# Editing a minibinder against a putative response regulator

The target is a putative two-component response regulator from the Rhizobium/Agrobacterium group.

Target sequence: MQPQPQLLVVEDDGLIRLDLVDMVSDLGCFAYEASTADQAVKLLEDKNSITAILTDIDMPGAINGLGLANVAHRRWPHIKVVVISGRYNPAEGILPPGAIFLTKPVSQNSVEKALSDIGLFL

Starting binder sequence: MTREEKLINELLDHVRDYDEKKRSGKYSAKRLAELAALIEISQEYIRKVAGPEILARVLAEIERRRRAQ

Computed backbone of the complex, before any changes:
Amino acid sequence: MQPQPQLLVVEDDGLIRLDLVDMVSDLGCFAYEASTADQAVKLLEDKNSITAILTDIDMPGAINGLGLANVAHRRWPHIKVVVISGRYNPAEGILPPGAIFLTKPVSQNSVEKALSDIGLFL
Amino acid sequence: MTREEKLINELLDHVRDYDEKKRSGKYSAKRLAELAALIEISQEYIRKVAGPEILARVLAEIERRRRAQ
């Protein structure tokens, strides 16, 4: 039996976060939730079962979703990242290796493909 | 419940929560502005997911609930 994949969904907007959580839940994943990068890092430190992050790039706080993706890659290199944004600006930074970018609003199909491409459904 | 219906219900809850906080007088203008900005982001998200006609109906329902208290 394959264990249920555990994701971390990071998004400051509660409505968008609910939408993302519903999508990944419908795909058979369990989702932890964070509204800031600081909360996300604390969850990653506390939960060793998280294997992927789905994060919005445009978050308030000391670091944004791109910063979170790079911190996660450095501290937990086994965790794969999907970055979501309504306003892509390539000048804001570089995605870590293996990360996938999606434009908001996402569809369940686009989220499923992204999660499959990072190896979540093997 | 459809994806659209879930999003609509969540927006209505967020607006109700904002209105209650504003009415309470317990929150700073800065905090209330931050919450209002998130509601605007949520409205734009609904517009993109469900279309402008559905957003217009939700905005009308928000105003109806505000008048009814």

All structures and outcomes here are computed predictions, and none is a laboratory measurement.

## Trial 1: L38H

On the binder's second helix, L38 only grazes the target's loop residues D12 and D13. What happens when it becomes histidine?

Result: The variant is predicted to bind more tightly, and L38H is carried forward. H38 rests against both aspartates and hydrogen-bonds to them. A polar ring probably suits this acidic loop better than leucine, whose side chain cannot form hydrogen bonds.

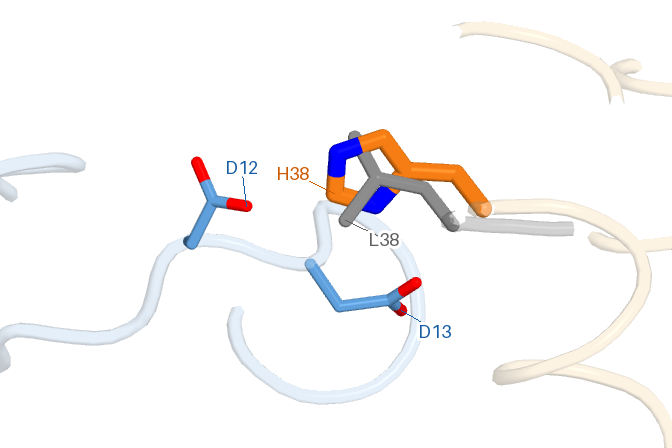
L38H beside target D12 and D13, with the old side chain in gray, the new one in orange and target residues in blue. Dashes in these pictures mark polar contacts in a single prediction; the description keeps to bonds found in a majority of the models.

## Trial 2: R3W

R3, on the binder's first helix, forms a salt bridge with target D19 and a hydrogen bond to the backbone of target V106. How does tryptophan fare here?

Result: R3W is strongly disfavored by the calculation relative to the best design so far, so R3 stays. No reliable binding arrangement emerges, plausibly because tryptophan lacks the charged, hydrogen-bonding tip that links these target residues.

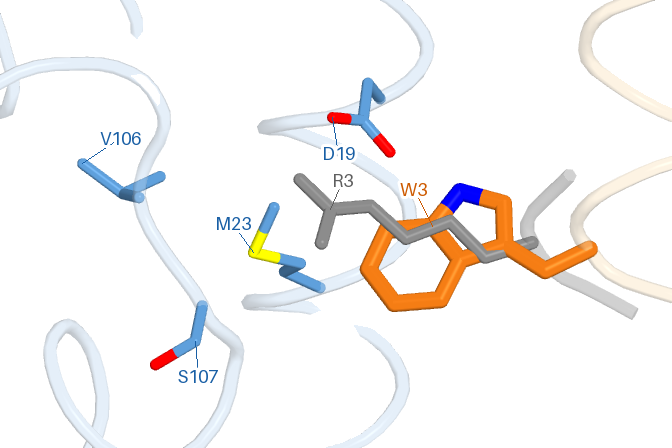
R3W overlaid on the earlier design's pose, with target D19, M23, V106 and S107.

## Trial 3: R3E

Binder R3 offers a positive charge to target D19 and a hydrogen bond to target V106. What does reversing the charge with glutamate do?

Result: Binding is predicted to be much weaker, and the edit is dropped. The binder's placement becomes uncertain. Glutamate would likely repel D19, and it cannot donate a hydrogen bond to the V106 backbone.

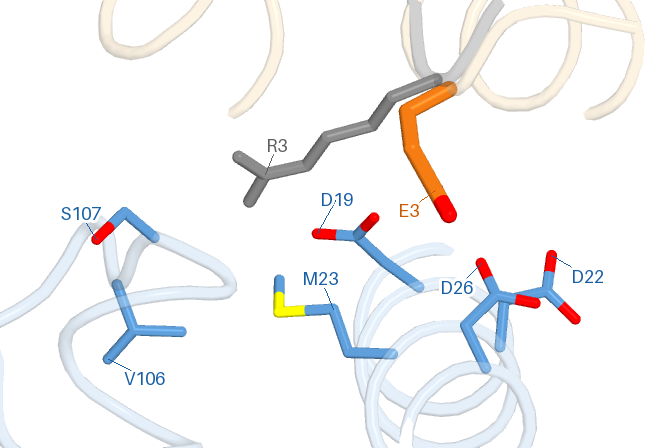
R3E overlaid on the earlier design's pose, with target residues including D19, D22, M23 and V106.

## Trial 4: K48Q

K48, on the binder's second helix, lies against P105 in a target loop. What is the effect of an uncharged glutamine?

Result: The edit is predicted to be beneficial and joins L38H. Q48 makes only light contact with target K104 and P105, so the contacts do not explain the gain. Removing a positive charge near K104 may ease repulsion.

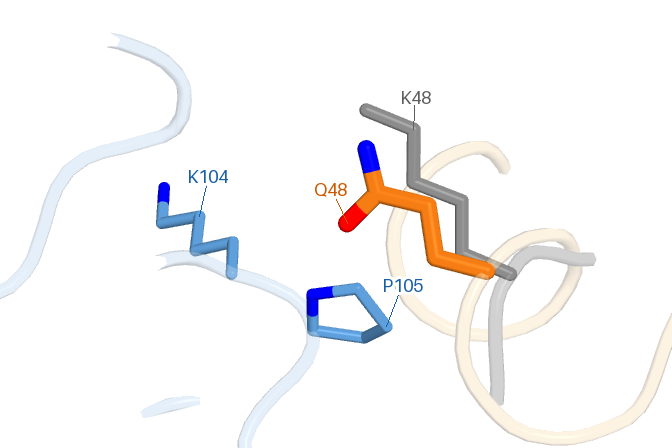
K48Q with target K104 and P105.

## Trial 5: H14F

On the binder's first helix, H14 leans on L15 of a target helix. How does phenylalanine compare?

Result: The calculation disfavors H14F, and it is not kept. F14 holds no consistent contact with the target. Its hydrophobic ring may be left exposed, with no packing to compensate.

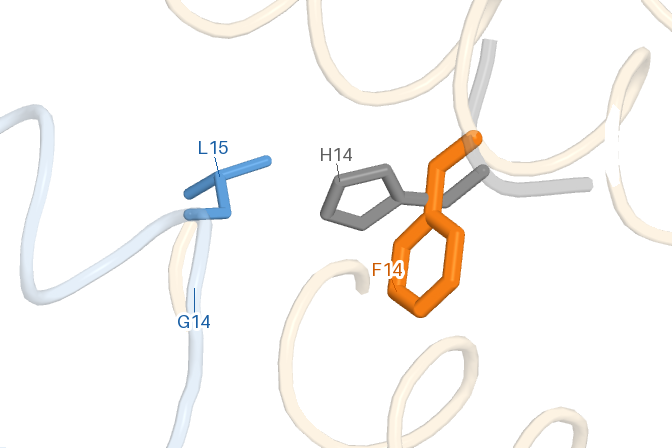
Binder edit H14F with target G14 and L15.

## Trial 6: L11F

L11, on the binder's first helix, just brushes target L15. What follows from placing a larger phenylalanine there?

Result: This variant is predicted to bind more weakly, so L11 remains. F11 does pack against L15, which leaves the loss unexplained by the contacts. An added contact need not improve a design.

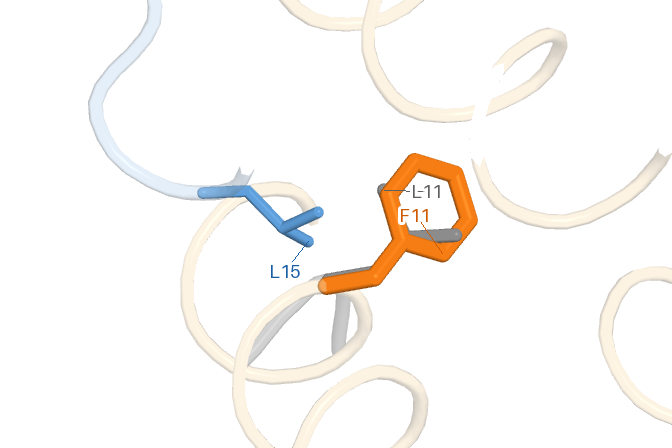
L11F with target L15.

## Trial 7: E10F

E10, on the binder's first helix, sits against target L15 and L18. How does phenylalanine do beside these leucines?

Result: E10F is predicted to be deleterious and is set aside. F10 contacts target G14 and L15 but not L18. Elsewhere, binder I46 gains contact with L15, while binder H38 loses its hydrogen bond to target D12. The ring may shift the binder at the expense of its fit to the acidic loop.

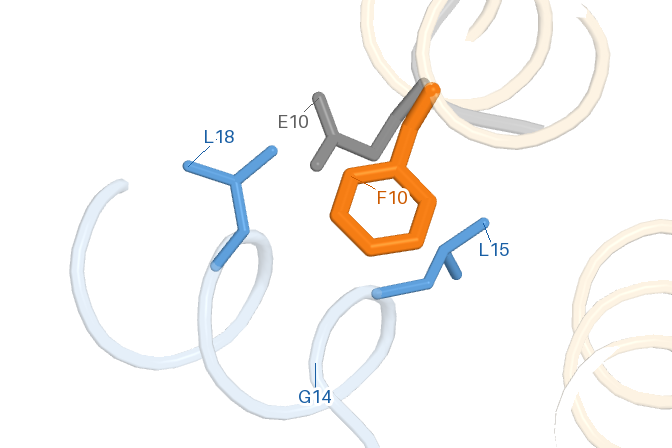
E10F with target G14, L15 and L18.

## Trial 8: S42Q

S42, on the binder's second helix, hydrogen-bonds to target D13 and touches target L15. What happens with glutamine, also polar but longer?

Result: Much weaker binding is predicted, and S42 is retained. The complex cannot be modelled with confidence. Glutamine may be too long for the space where serine meets D13.

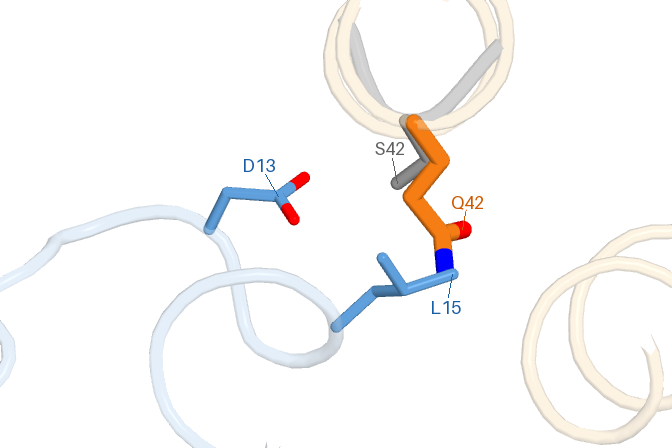
S42Q overlaid on the earlier design's pose, with target D13 and L15.

## Trial 9: H38Y

Binder H38 nestles against target D12 and D13, hydrogen-bonding to each. What does tyrosine, another polar ring, do in its place?

Result: H38Y is disfavored by the calculation, so histidine stays. Y38 still lies against both aspartates but hydrogen-bonds only to D12. The longer side chain probably places its donor less suitably for engaging D13 as well.

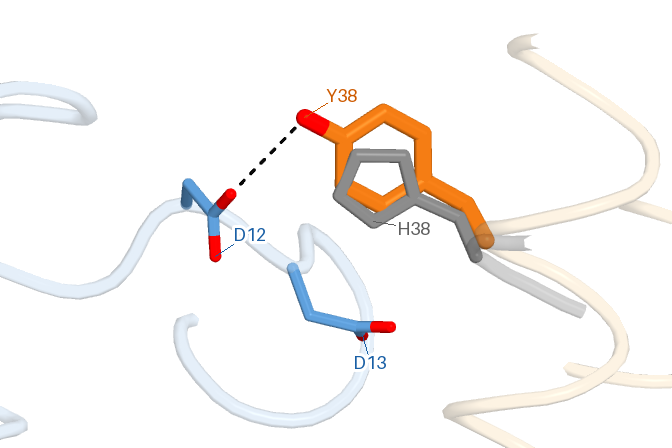
H38Y with target D12 and D13.

## Trial 10: R3M

In the best design so far, binder R3 touches target M23 in addition to its bonds with D19 and V106. How does flexible, nonpolar methionine fare?

Result: The edit is predicted to be highly deleterious and is discarded. No dependable pose is found. Any packing that methionine might offer M23 apparently cannot replace arginine's polar bonds.

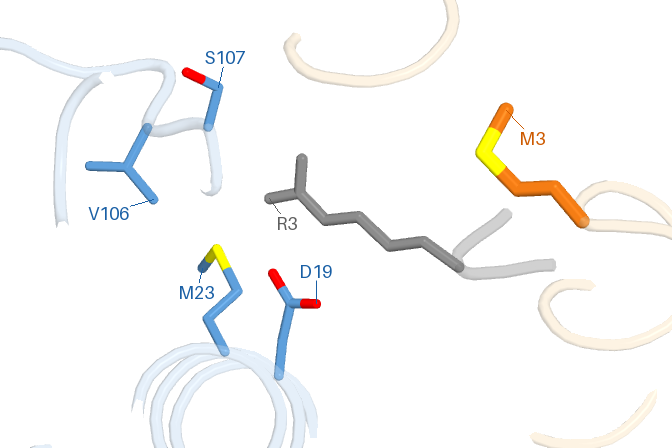
R3M overlaid on the earlier design's pose, with target D19, M23, V106 and S107.

## Trial 11: H14N

Binder H14 rests on target L15. What happens when the smaller, polar asparagine replaces it?

Result: Tighter binding is predicted, and H14N is carried forward with L38H and K48Q. N14 only skims L15, so no new contact accounts for the gain. A small polar group may suit this lightly engaged position better than a ring.

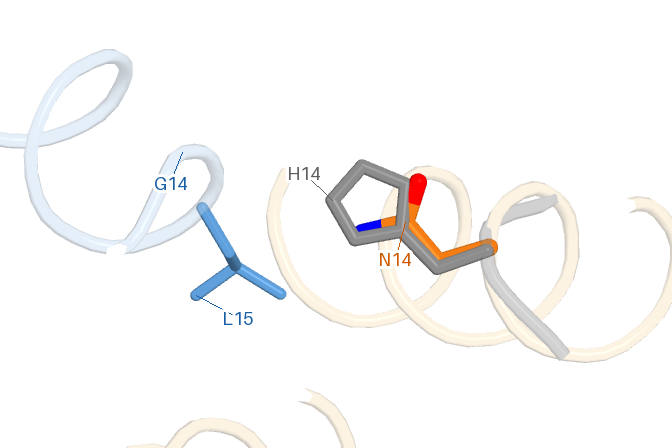
Binder edit H14N with target G14 and L15.

## Trial 12: R3Y

Binder R3 still engages target D19, M23 and the V106 backbone. What is the effect of tyrosine, with its ring and hydroxyl group?

Result: The calculation strongly disfavors R3Y, and arginine is kept. The binding mode is uncertain. Tyrosine can donate a hydrogen bond, but it is uncharged and probably cannot span D19 and V106 as arginine does.

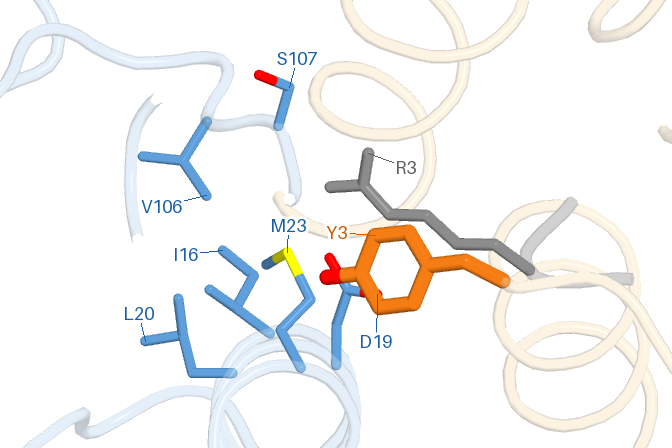
R3Y overlaid on the earlier design's pose, with target residues including I16, D19, M23 and V106.

## Trial 13: Y45H

Y45, on the binder's second helix, covers target L15, I16 and D19 and hydrogen-bonds to D19. How does histidine's smaller ring compare?

Result: The variant is predicted to bind far more weakly, so Y45 stays. The binder cannot be placed reliably. Histidine is likely too short and polar to cover the hydrophobic patch while also reaching D19.

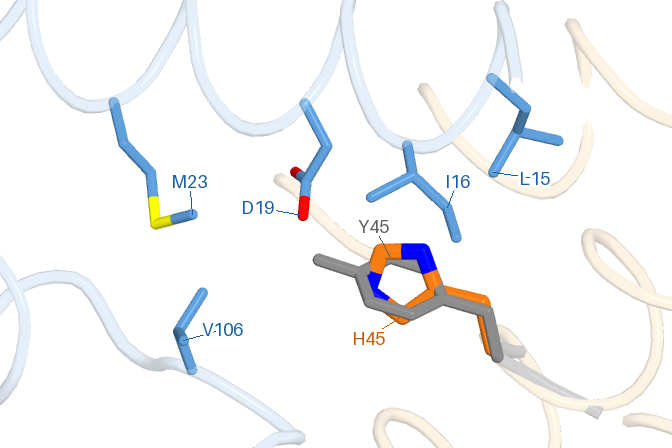
Y45H overlaid on the earlier design's pose, with target residues including L15, I16 and D19.

## Trial 14: R3K

Binder R3 pairs with target D19, touches M23 and bonds to the V106 backbone. What happens with lysine, which is also positive?

Result: R3K is predicted to be strongly deleterious and is not adopted. K3 keeps the salt bridge to D19 but loses the contacts with M23 and V106. Charge alone therefore seems insufficient: arginine's broad guanidinium group can engage several partners at once.

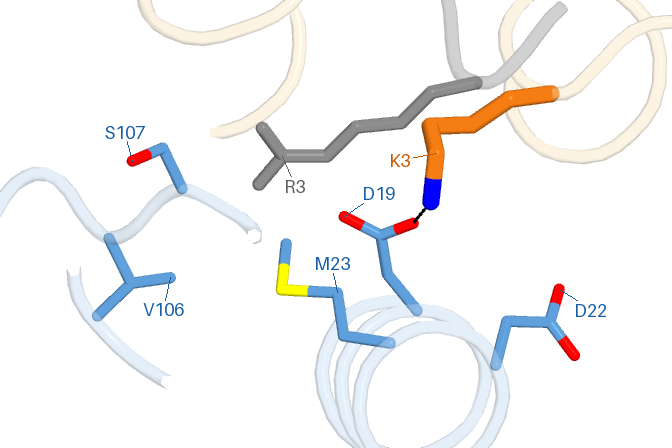
R3K with target D19, D22, M23, V106 and S107.

## Trial 15: H38N

Binder H38 provides packing and hydrogen bonds at target D12 and D13. What does asparagine's amide do here?

Result: Predicted binding is far weaker, and H38 remains. N38 makes only faint contact with D13, and the hydrogen bonds are gone. Asparagine probably falls short of the loop.

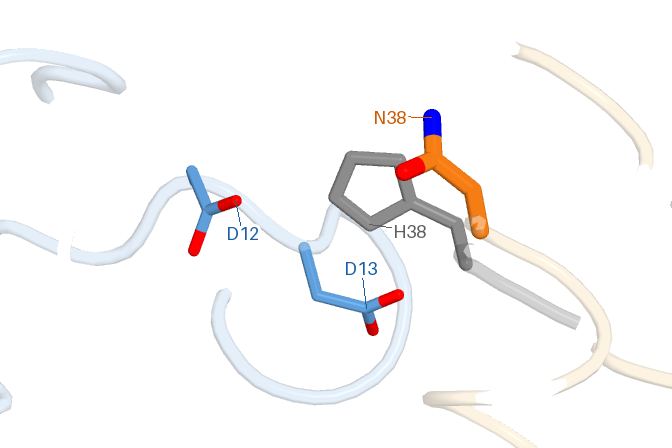
H38N with target D12 and D13.

## Trial 16: R3L

Binder R3 lies against target M23 while bonding to D19 and V106. How does branched, hydrophobic leucine fare?

Result: R3L is heavily disfavored by the calculation and is left out. No trustworthy pose results. Leucine's side chain can form neither the salt bridge nor the backbone hydrogen bond, which likely explains the loss.

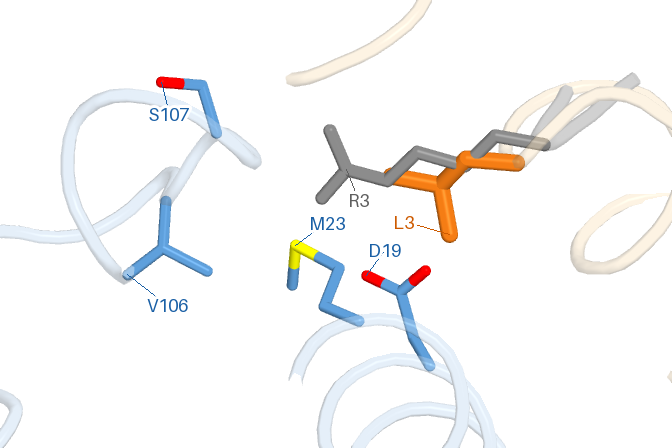
R3L overlaid on the earlier design's pose, with target D19, M23, V106 and S107.

## The resulting design

The best design overall carries H14N, L38H and K48Q. It is predicted to bind much more tightly than the starting binder, and its interface is modelled with confidence.

Final binder sequence: MTREEKLINELLDNVRDYDEKKRSGKYSAKRLAELAAHIEISQEYIRQVAGPEILARVLAEIERRRRAQ

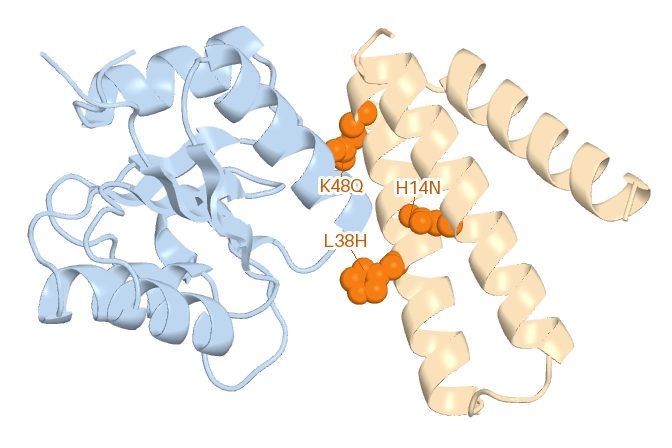
The whole final complex, with the target in pale blue, the binder in pale orange and the side chains changed by H14N, L38H and K48Q as orange spheres.

## What this target wants from a binder

The predictions favor a binder that covers the target's hydrophobic L15 and I16 while supplying partners for the surrounding aspartates. On the binder's first helix, position 3 calls for arginine, which connects target D19, M23 and V106. Every replacement tried, even lysine, is strongly disfavored. Binder K6 pairs with target D22, and binder L7 lies on target L15 and D19, though neither is varied here. Binder E10 adds packing against target L15 and L18.

On the second helix, the predictions favor hydrogen-bond donors of a fitting length: histidine at 38 for target D12 and D13, a small serine at 42 for D13, and tyrosine at 45 to reach D19 while covering L15 and I16. At the lightly engaged binder positions 14 and 48, they prefer the neutral amides asparagine and glutamine, respectively.

The edits to avoid, by these predictions, are replacing R3, lengthening S42, shortening Y45, exchanging H38 for tyrosine or asparagine, and placing phenylalanine at binder position 10, 11 or 14.